Designing a minibinder against an HsdR N-terminal domain-containing protein

The target was a type I restriction enzyme HsdR N-terminal domain-containing protein from a Flavobacteriales bacterium. Its site combined a helical surface with neighbouring strands and loops.

Target sequence: MGQGRIKCIVRNKWVAMTPEELVRQGVLTFLIDQLHYPKGRFVVEKVVKVNGMNKRADAIIHDTEGRPQMVIECKRKDSPLDQRTVAQIAMYNRSLDAPYLLLTNGEDAHILHISMESDSISTLRTIPNYEELMNHAV

Starting binder, 75 residues: MIRFLANKKFSFFFFIFLRRILKEDPSKLREVIEMLLALDKKKGNSEKAKFYEELLKLSNEELEEFFKKELKKFQ

Predicted structure:
């Protein structure tokens, strides 16, 4: 049964190797190894209750006080990320109260700042490292 | 939109994931390439599909050496 499974870098356990999981593991590995996001501040495949409805986020990175800072949404490689799709996902994720959203299919990525205060969404040019994310220096 | 730099055959996130696979469990390389082949065949990416098919003809040792060479450029 080892065939068709890969190890999740965050949960340190074997999970089914699906097209979406390849993207998720690629993104998580990049954030952890290259951008220095600490493993211990991720939650993977988290179910969050919002307005009586269950929402699932592929991953959420938190600050030192346990507050969500970035929601990570992964799509399979063959899923297009056009502007309408990005906008829909951004609106869906507003209720998770994380100021940032990273959306990717492994080939393209969108990193967005979601301001609940001004009810606005803006695009960032680069994916911040963890220090930059914590200081909102993006 | 942030567009990740990738060579003609692999996305950037895949290179990073591949580096991890080579380090942790090289025997998974073949399974990963098989999945990428299936996805690119479904999308009609015949150039990438042919590339993956050629990779799958390699022995495990040859496949590892191929990816070690490809990943050297990102150190």
């Amino acid at each position: 049964m080892g065939q068709g499974r890969i190890k999740c870098i965050v949960r340190n356990k074997w999970v089914a190797m699906t097209p979406e999981e390849l993207v998720r593991q690629g993104v998580l590995t990049f954030l952890i190894d290259q951008l220095h996001y600490p493993k211990g501040r991720f939650v993977v495949e988290k179910v969050v209750k919002v307005n009586g409805m269950n929402k699932r986020a592929d991953a959420i990175i938190h600050d030192t006080e346990g507050r969500p800072q970035m929601v990570i949404e992964c799509k399979r490689k063959d899923s297009p990320l056009d502007q309408r799709t990005v906008a829909q996902i951004a609106m869906y994720n507003r209720s998770l109260d994380a100021p940032y959203l990273l959306l990717t299919n492994g080939e393209d990525a969108h990193i967005l700042h979601i301001s609940m205060e001004s009810d606005s969404i803006s695009t960032l040019r680069t994916i911040p490292n963890y220090e930059e994310l914590m200081n909102h220096a993006v | 939109m942030i567009r990740f730099l990738a060579n003609k055959k692999f996305s950037f996130f895949f290179f990073i994931f591949l580096r991890r696979i080579l380090k942790e469990d090289p025997s998974k390389l073949r399974e990963v390439i098989e999945m990428l082949l299936a996805l690119d065949k479904k999308k009609g990416n015949s150039e990438k599909a042919k590339f993956y098919e050629e990779l799958l003809k390699l022995s495990n040792e040859e496949l590892e050496e191929f990816f070690k060479k490809e990943l050297k450029k990102f150190q």

All structures and outcomes here were computed, and no affinity was measured. Each candidate was built on, and compared with, the best design so far, the incumbent.

1. The first candidate changed isoleucine 2 to tryptophan in the binder's N-terminal loop. Ile2 made a backbone hydrogen bond with target Ala109 and lay against Arg125, Thr126 and Ile127. My read of the prediction was probably no real difference in affinity, and the incumbent stayed. Trp2 found no steady partner, and binder Met1 lost target Asp108, suggesting that the tip of the chain contributed little.

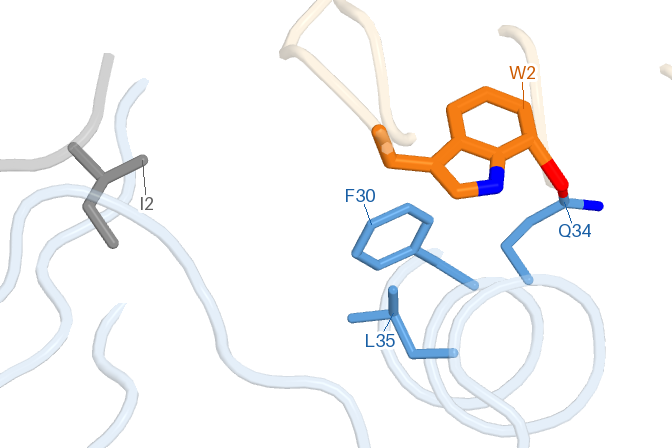
Isoleucine 2 to tryptophan, with the old binder overlaid on the new pose near target Phe30, Gln34 and Leu35 (old side chain gray, new orange, target residues blue). Throughout, dashed lines are the polar contacts of just the one model drawn; the text follows the consensus of the predictions, so the two can differ.

2. Lysine 43 to arginine altered a residue in the binder's second helix that rested against target Asp78. The modelled interaction kept about the incumbent's strength, and lysine remained. Arg43 held the contact and added a salt bridge to target Glu107. Such bridges often earn little, because both charges are already well satisfied by water.

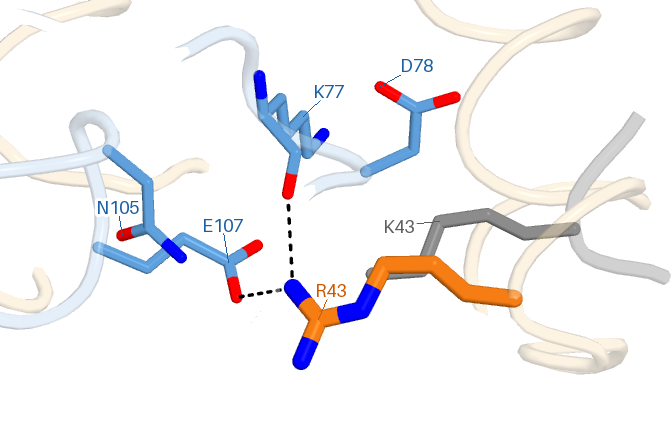
Lysine 43 to arginine, with target Lys77, Asp78 and Glu107.

3. Methionine 35 to isoleucine fell in the same helix, where Met35 touched target Met17, Thr18, Pro19 and Leu22. The replacement was expected to improve binding, and this candidate became the incumbent. Ile35 gave up Thr18 but kept the hydrophobic partners. I inferred that a compact, branched side chain covered this patch with less flexibility to lose on binding.

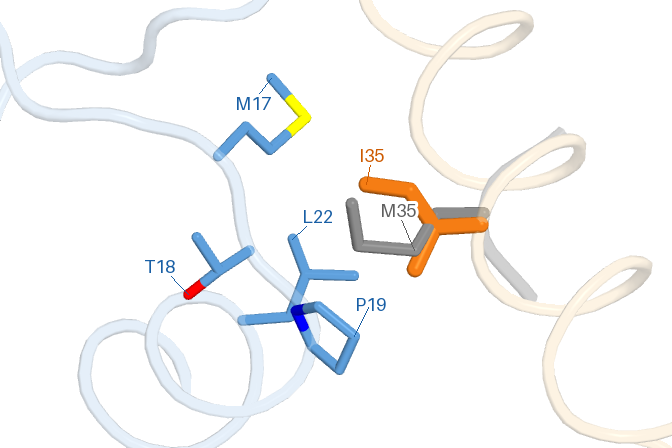
Methionine 35 to isoleucine, with target Met17, Thr18, Pro19 and Leu22.

4. This candidate combined phenylalanine 4 to tryptophan with phenylalanine 17 to arginine. Phe4, in the N-terminal loop, touched target Ala109 and Ile127; Phe17, in the first helix, met target Ile6, Leu22, Gln25 and Gly26. The result was a large loss of predicted affinity, and both were discarded. No reliable binding pose emerged. A charge in Phe17's largely nonpolar seat was a plausible cause, but the bulkier Trp4 could also have contributed.

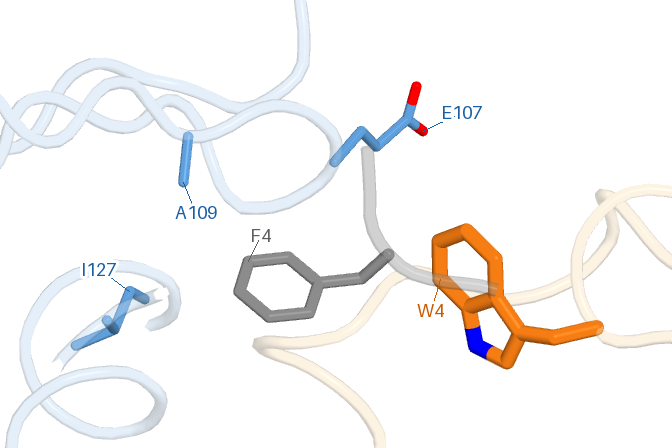
Phenylalanine 4 to tryptophan, overlaid on the earlier pose with target Glu107, Ala109 and Ile127.

5. Isoleucine 2 to valine shortened a residue that now lay against target Ala109, Ile111, Arg125 and Thr126, still backbone-bonded to Ala109. With this applied, predicted binding stayed flat, so the incumbent stood. Val2 had no persistent contact, while binder Phe14 picked up target Val23. As with tryptophan, the contacts at position 2 seemed dispensable.

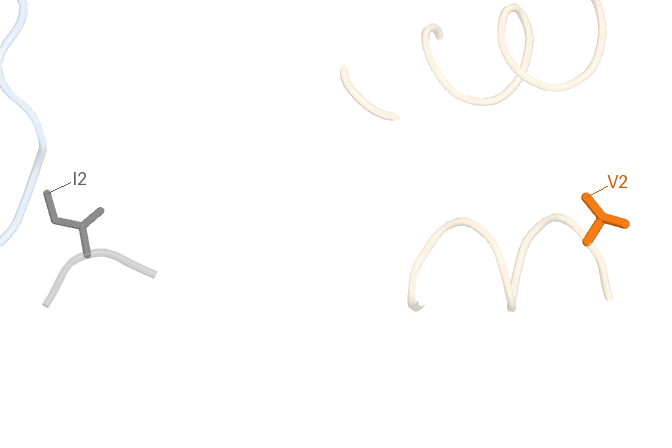
Isoleucine 2 to valine, with the old binder overlaid on the new pose and no target residue near enough to draw.

6. Isoleucine 2 to glutamine was paired with lysine 28 to arginine. Ile2 sat along the target's Ala109 strand, and Lys28, in the second helix, hydrogen-bonded to the backbone of target Gly2 and Arg5. I read the prediction as a probable loss in affinity, and neither was kept. Gln2 retained the Ala109 bond, touched Thr126 and bonded to the Ile127 backbone, while Arg28 held only Arg5. Binder Phe17, Val32 and Tyr52 lost target Gly26, Leu22 and Lys77, respectively. That suggested a wider loosening, which I could not assign to either replacement.

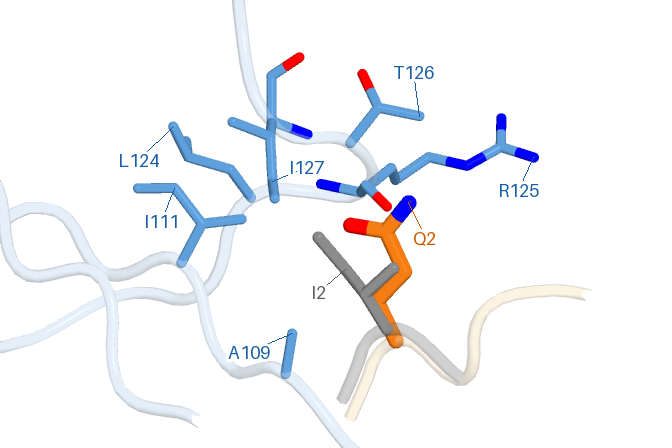
Isoleucine 2 to glutamine, with target Ala109, Thr126 and Ile127.

7. Methionine 1 to leucine changed the binder's first residue, which lay on target Asp108 and His110. The computed interaction was about as strong as the incumbent's, so methionine stayed. Leu1 touched the same partners, and binder Phe4 gained a backbone hydrogen bond with target Glu107. One nonpolar side chain apparently served as well as another.

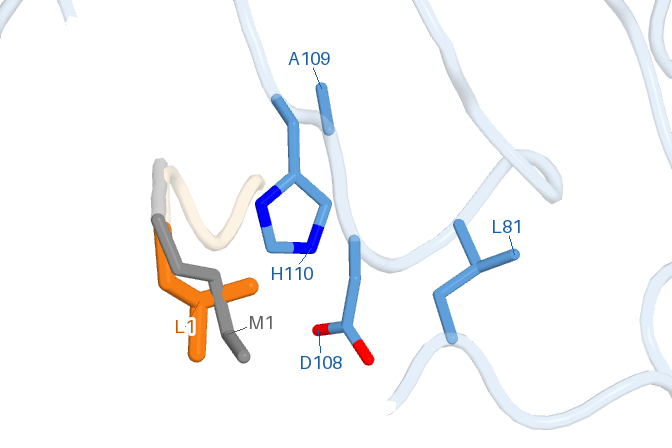
Methionine 1 to leucine, with target Asp108 and His110.

8. Arginine 19 to lysine involved a first-helix residue that only grazed target Gln34. It was expected to leave binding much as it was, and was not adopted. Lys19 grazed the same residue; keeping the charge at so peripheral a position probably changed little.

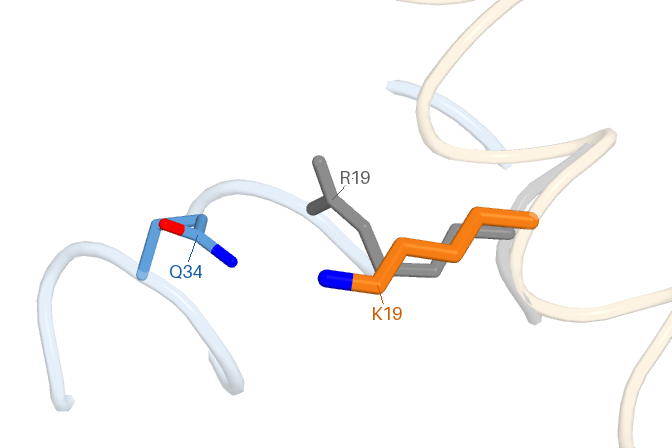
Arginine 19 to lysine, with target Gln34.

9. Arginine 20 to glutamate came together with lysine 28 to alanine. Arg20, in the first helix, hydrogen-bonded to target Gln25, Thr29 and the Lys7 backbone, and lay against Ile9 and Thr29. Lys28 bonded to the backbone of target Gly2 and Arg5. Predicted affinity showed a large loss, and the incumbent remained. The binder could not be placed with confidence. Both replacements removed hydrogen-bond donors facing the target's N-terminal region, a likely cause, though this candidate could not apportion the damage.

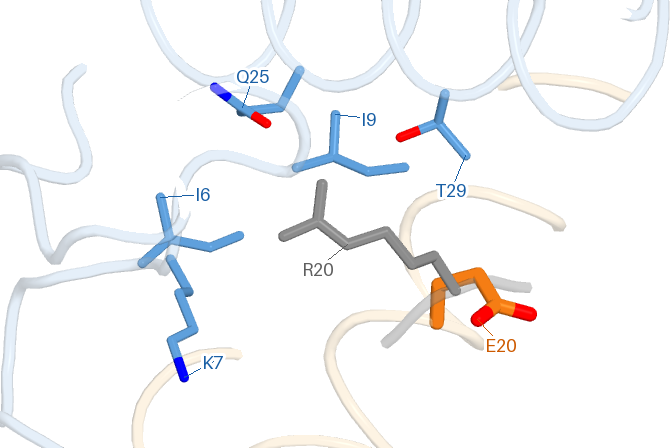
Arginine 20 to glutamate, overlaid on the earlier pose with target Lys7, Ile9, Gln25 and Thr29.

10. Isoleucine 16 to alanine trimmed a first-helix side chain that touched target Thr29, Phe30 and Gln34. With it applied, predicted binding rose sharply, giving a new incumbent. Ala16 kept Thr29 and Phe30, and the binder's N-terminal loop adjusted. Phe4 reached target Phe30 and formed a backbone hydrogen bond with target Glu107, whose side-on contact passed from binder Ser11 to Leu5. I inferred that isoleucine had crowded the helices, and that alanine, which also favors helix formation, allowed a better fit.

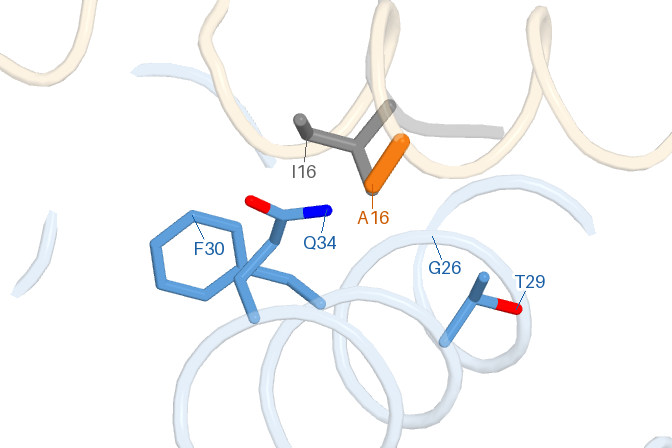
Isoleucine 16 to alanine, with target Thr29, Phe30 and Gln34.

11. Glutamine 75 to asparagine changed the binder's last residue, which had no lasting contact with the target. My reading was probably no real difference in predicted affinity, and glutamine stayed. Asn75 was equally unengaged, which presumably explained the result.

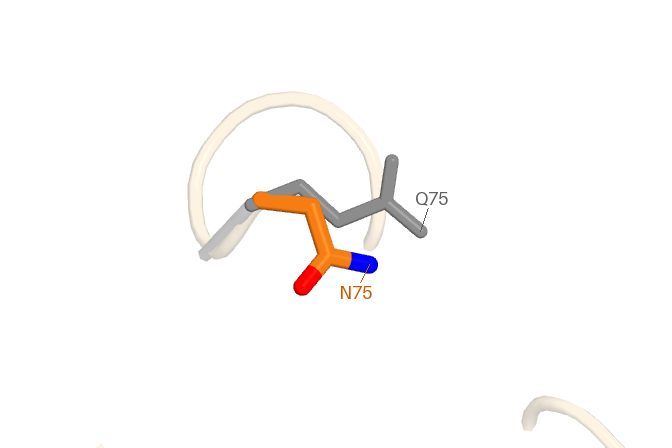
Glutamine 75 to asparagine, with no target residue near enough to draw.

12. Lysine 28 to glutamate reversed the charge of a residue that bonded to the backbone of target Gly2 and Arg5 and now also touched Met17. The modelled interaction lost strength against the incumbent, so the replacement was dropped. Glu28 merely rested against Gly2. A carboxylate cannot donate hydrogen bonds to backbone carbonyls, and it seemed to offer nothing in exchange for the lost bonds and the Met17 contact.

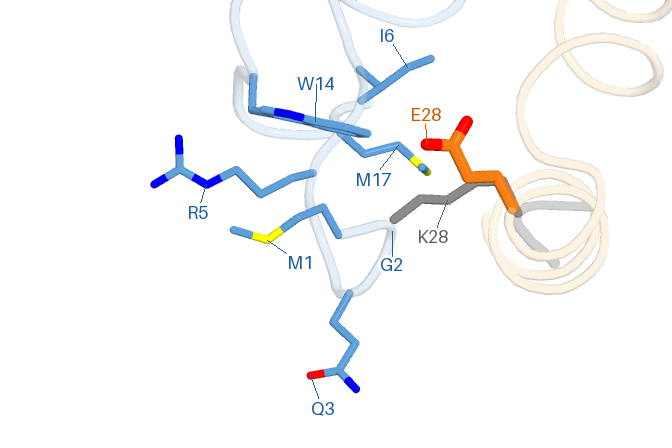
Lysine 28 to glutamate, with target Gly2, Arg5 and Met17.

13. Phenylalanine 13 to alanine removed a first-helix ring that sat among target Gly26, Val27, Phe30, Thr104, Gly106 and Ile127. This was expected to weaken binding greatly, and the incumbent was retained. Ala13 reached only the glycines, adding a backbone hydrogen bond to Gly106. Binder Phe4, Ser11 and Phe12 gained contacts, but Leu5 and Phe17 lost some, and Arg20 lost its bond to target Thr29. The ring had probably filled a hydrophobic pocket that a methyl group left empty.

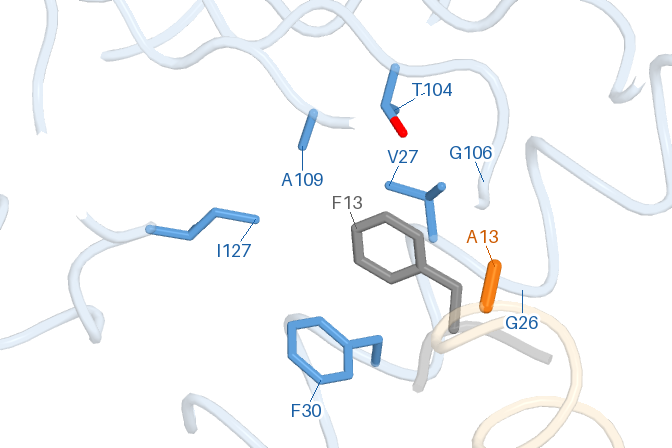
Phenylalanine 13 to alanine, with target Gly26, Val27, Phe30, Thr104, Gly106 and Ile127.

14. Phenylalanine 13 to tyrosine was combined with phenylalanine 17 to tryptophan. Phe13 occupied that same pocket, and Phe17 met target Ile6, Leu22, Gln25 and Gly26. The pair gave a large drop in predicted affinity and was set aside. Tyr13 lost Ile127, while Trp17 gave up Ile6 and Gln25 and reached Thr29. Binder Leu5 lost target Glu107, Ala16 lost Thr29, and Arg20 lost its bond to Gln25. Either the added hydroxyl or the larger ring, or both, may have disturbed a close fit.

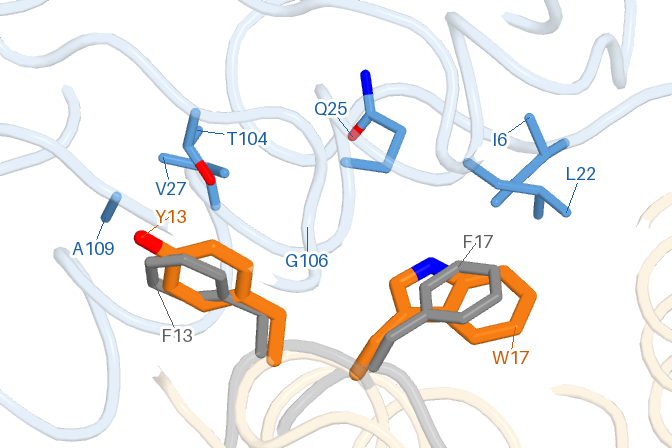
Phenylalanine 13 to tyrosine and phenylalanine 17 to tryptophan, with target Ile6, Leu22, Gln25, Val27 and Thr104.

15. Phenylalanine 4 to methionine was paired with lysine 28 to isoleucine. Phe4 touched target Phe30 and Ile127 and was backbone-bonded to Glu107; Lys28 bonded to target Gly2 and Arg5 and touched Met17. With both applied, predicted binding went up, and this candidate became the incumbent. Met4 kept the old contacts and also lay against Glu107. Ile28 traded the hydrogen bonds for nonpolar contact with target Ile6 and Met17, while binder Phe17 lost Gly26. A more pliable loop side chain or the new hydrophobic contact could have helped, but neither was tested alone.

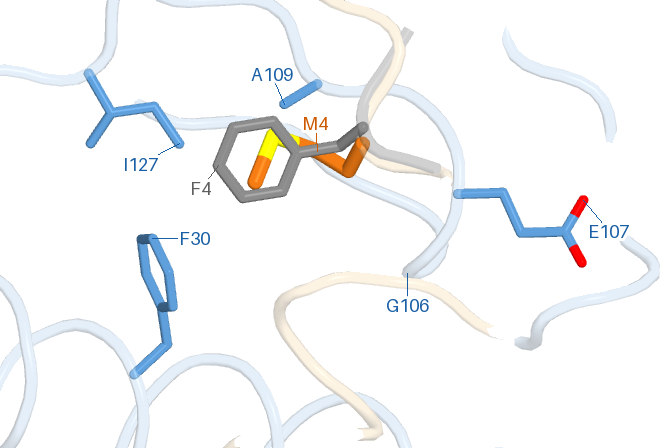
Phenylalanine 4 to methionine, with target Phe30, Glu107 and Ile127.

16. Aspartate 25 to glutamine came with leucine 36 to glutamate. Asp25, in the loop between the binder's first two helices, brushed target Trp14, and Leu36, in the second helix, brushed Lys77. I read the prediction as probably no real change in affinity, and the incumbent stood. Gln25 rested on Trp14 and bonded to the backbone of target Arg5 and Lys7, while Glu36 formed a salt bridge with Lys77. Binder Met4, Ile21 and Lys43 also gained partners. The richer contacts did not explain the flat result.

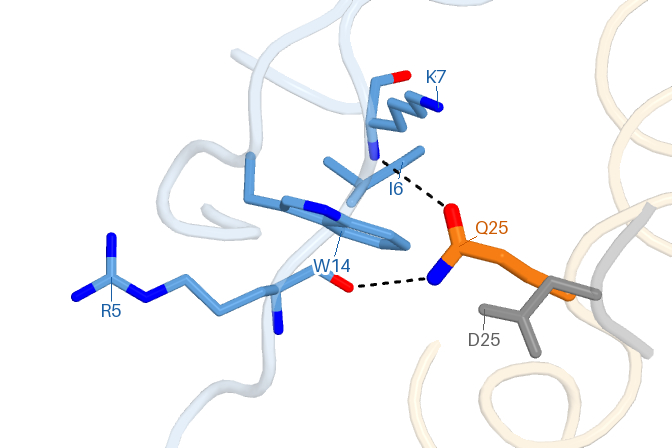
Aspartate 25 to glutamine, with target Arg5, Lys7 and Trp14.

17. Methionine 1 to valine shortened the residue lying on target Asp108 and His110. The predicted interaction roughly matched the incumbent's, and methionine remained. Val1 kept both contacts, as leucine had, so this spot appeared insensitive to side-chain shape.

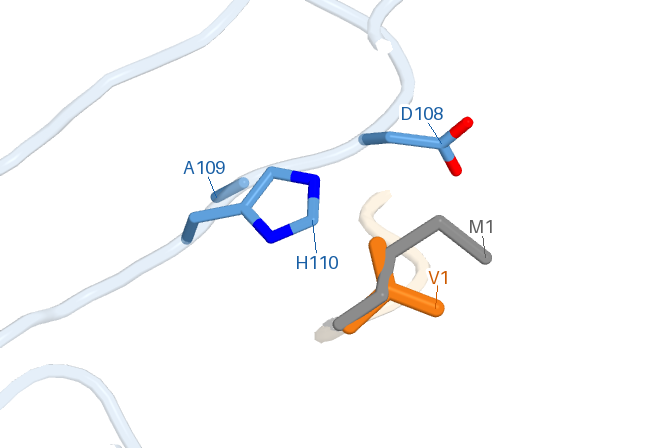
Methionine 1 to valine, with target Asp108 and His110.

18. Arginine 20 to glutamate was tried alone. Arg20 still bonded to target Gln25, Thr29 and the Lys7 backbone, and touched Ile9. The replacement was expected to weaken binding severely, and it was rejected. Glu20 had no stable contact, and the binder adopted a different pose. I inferred that arginine's reach and hydrogen-bond donors helped fix the orientation. Its loss could have sufficed to explain candidate 9.

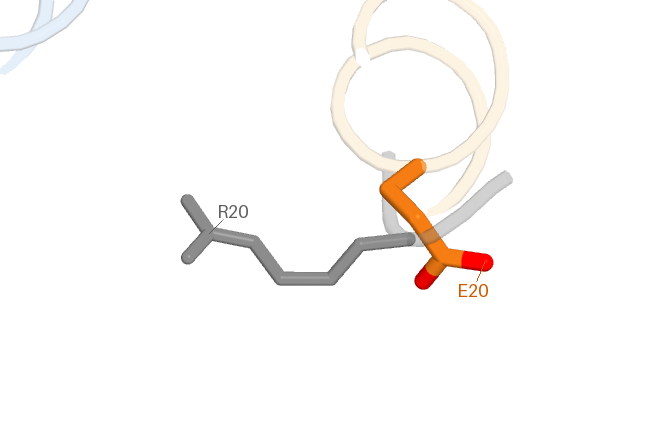
Arginine 20 to glutamate, with the old binder overlaid on the new pose and no target residue near enough to draw.

The best design overall was candidate 15, carrying methionine 35 to isoleucine, isoleucine 16 to alanine, phenylalanine 4 to methionine and lysine 28 to isoleucine. Its interface was modelled with confidence, and its predicted binding was far better than that of the start.

Final binder: MIRMLANKKFSFFFFAFLRRILKEDPSILREVIEILLALDKKKGNSEKAKFYEELLKLSNEELEEFFKKELKKFQ

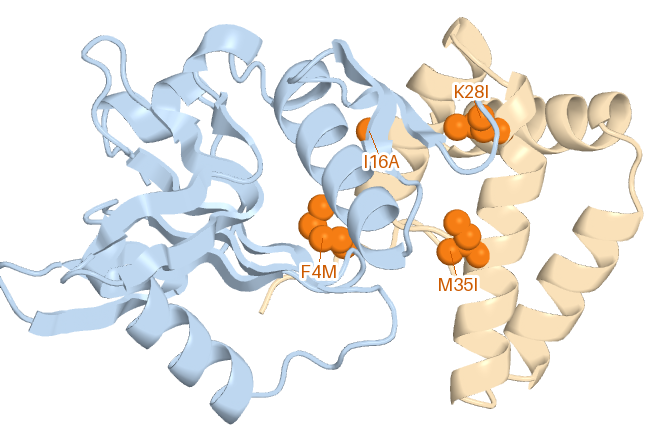
The final complex, with the target pale blue, the binder pale orange and the side chains that differ from the start as orange spheres.

The predictions favored a binder anchored by its first helix. It needed Phe13 in the pocket by target Val27, Phe30 and Thr104, a small residue at 16 against target Thr29 and Phe30, and Arg20 bonding to target Lys7, Gln25 and Thr29. Phe17 over target Ile6 and Leu22 looked worth keeping, though it was never changed alone. In the second helix, branched hydrophobic side chains suited the patch around target Met17: Ile35 on its own evidence, and Ile28 only in company with Met4 in the loop.

The predictions argued against emptying the Phe13 pocket, enlarging both first-helix rings at 13 and 17 together, or placing glutamate at 20 or 28. The replacements tried singly at binder positions 1, 2, 19 and 75 made little difference, and extra salt bridges to target Lys77 or Glu107 brought no clear predicted gain.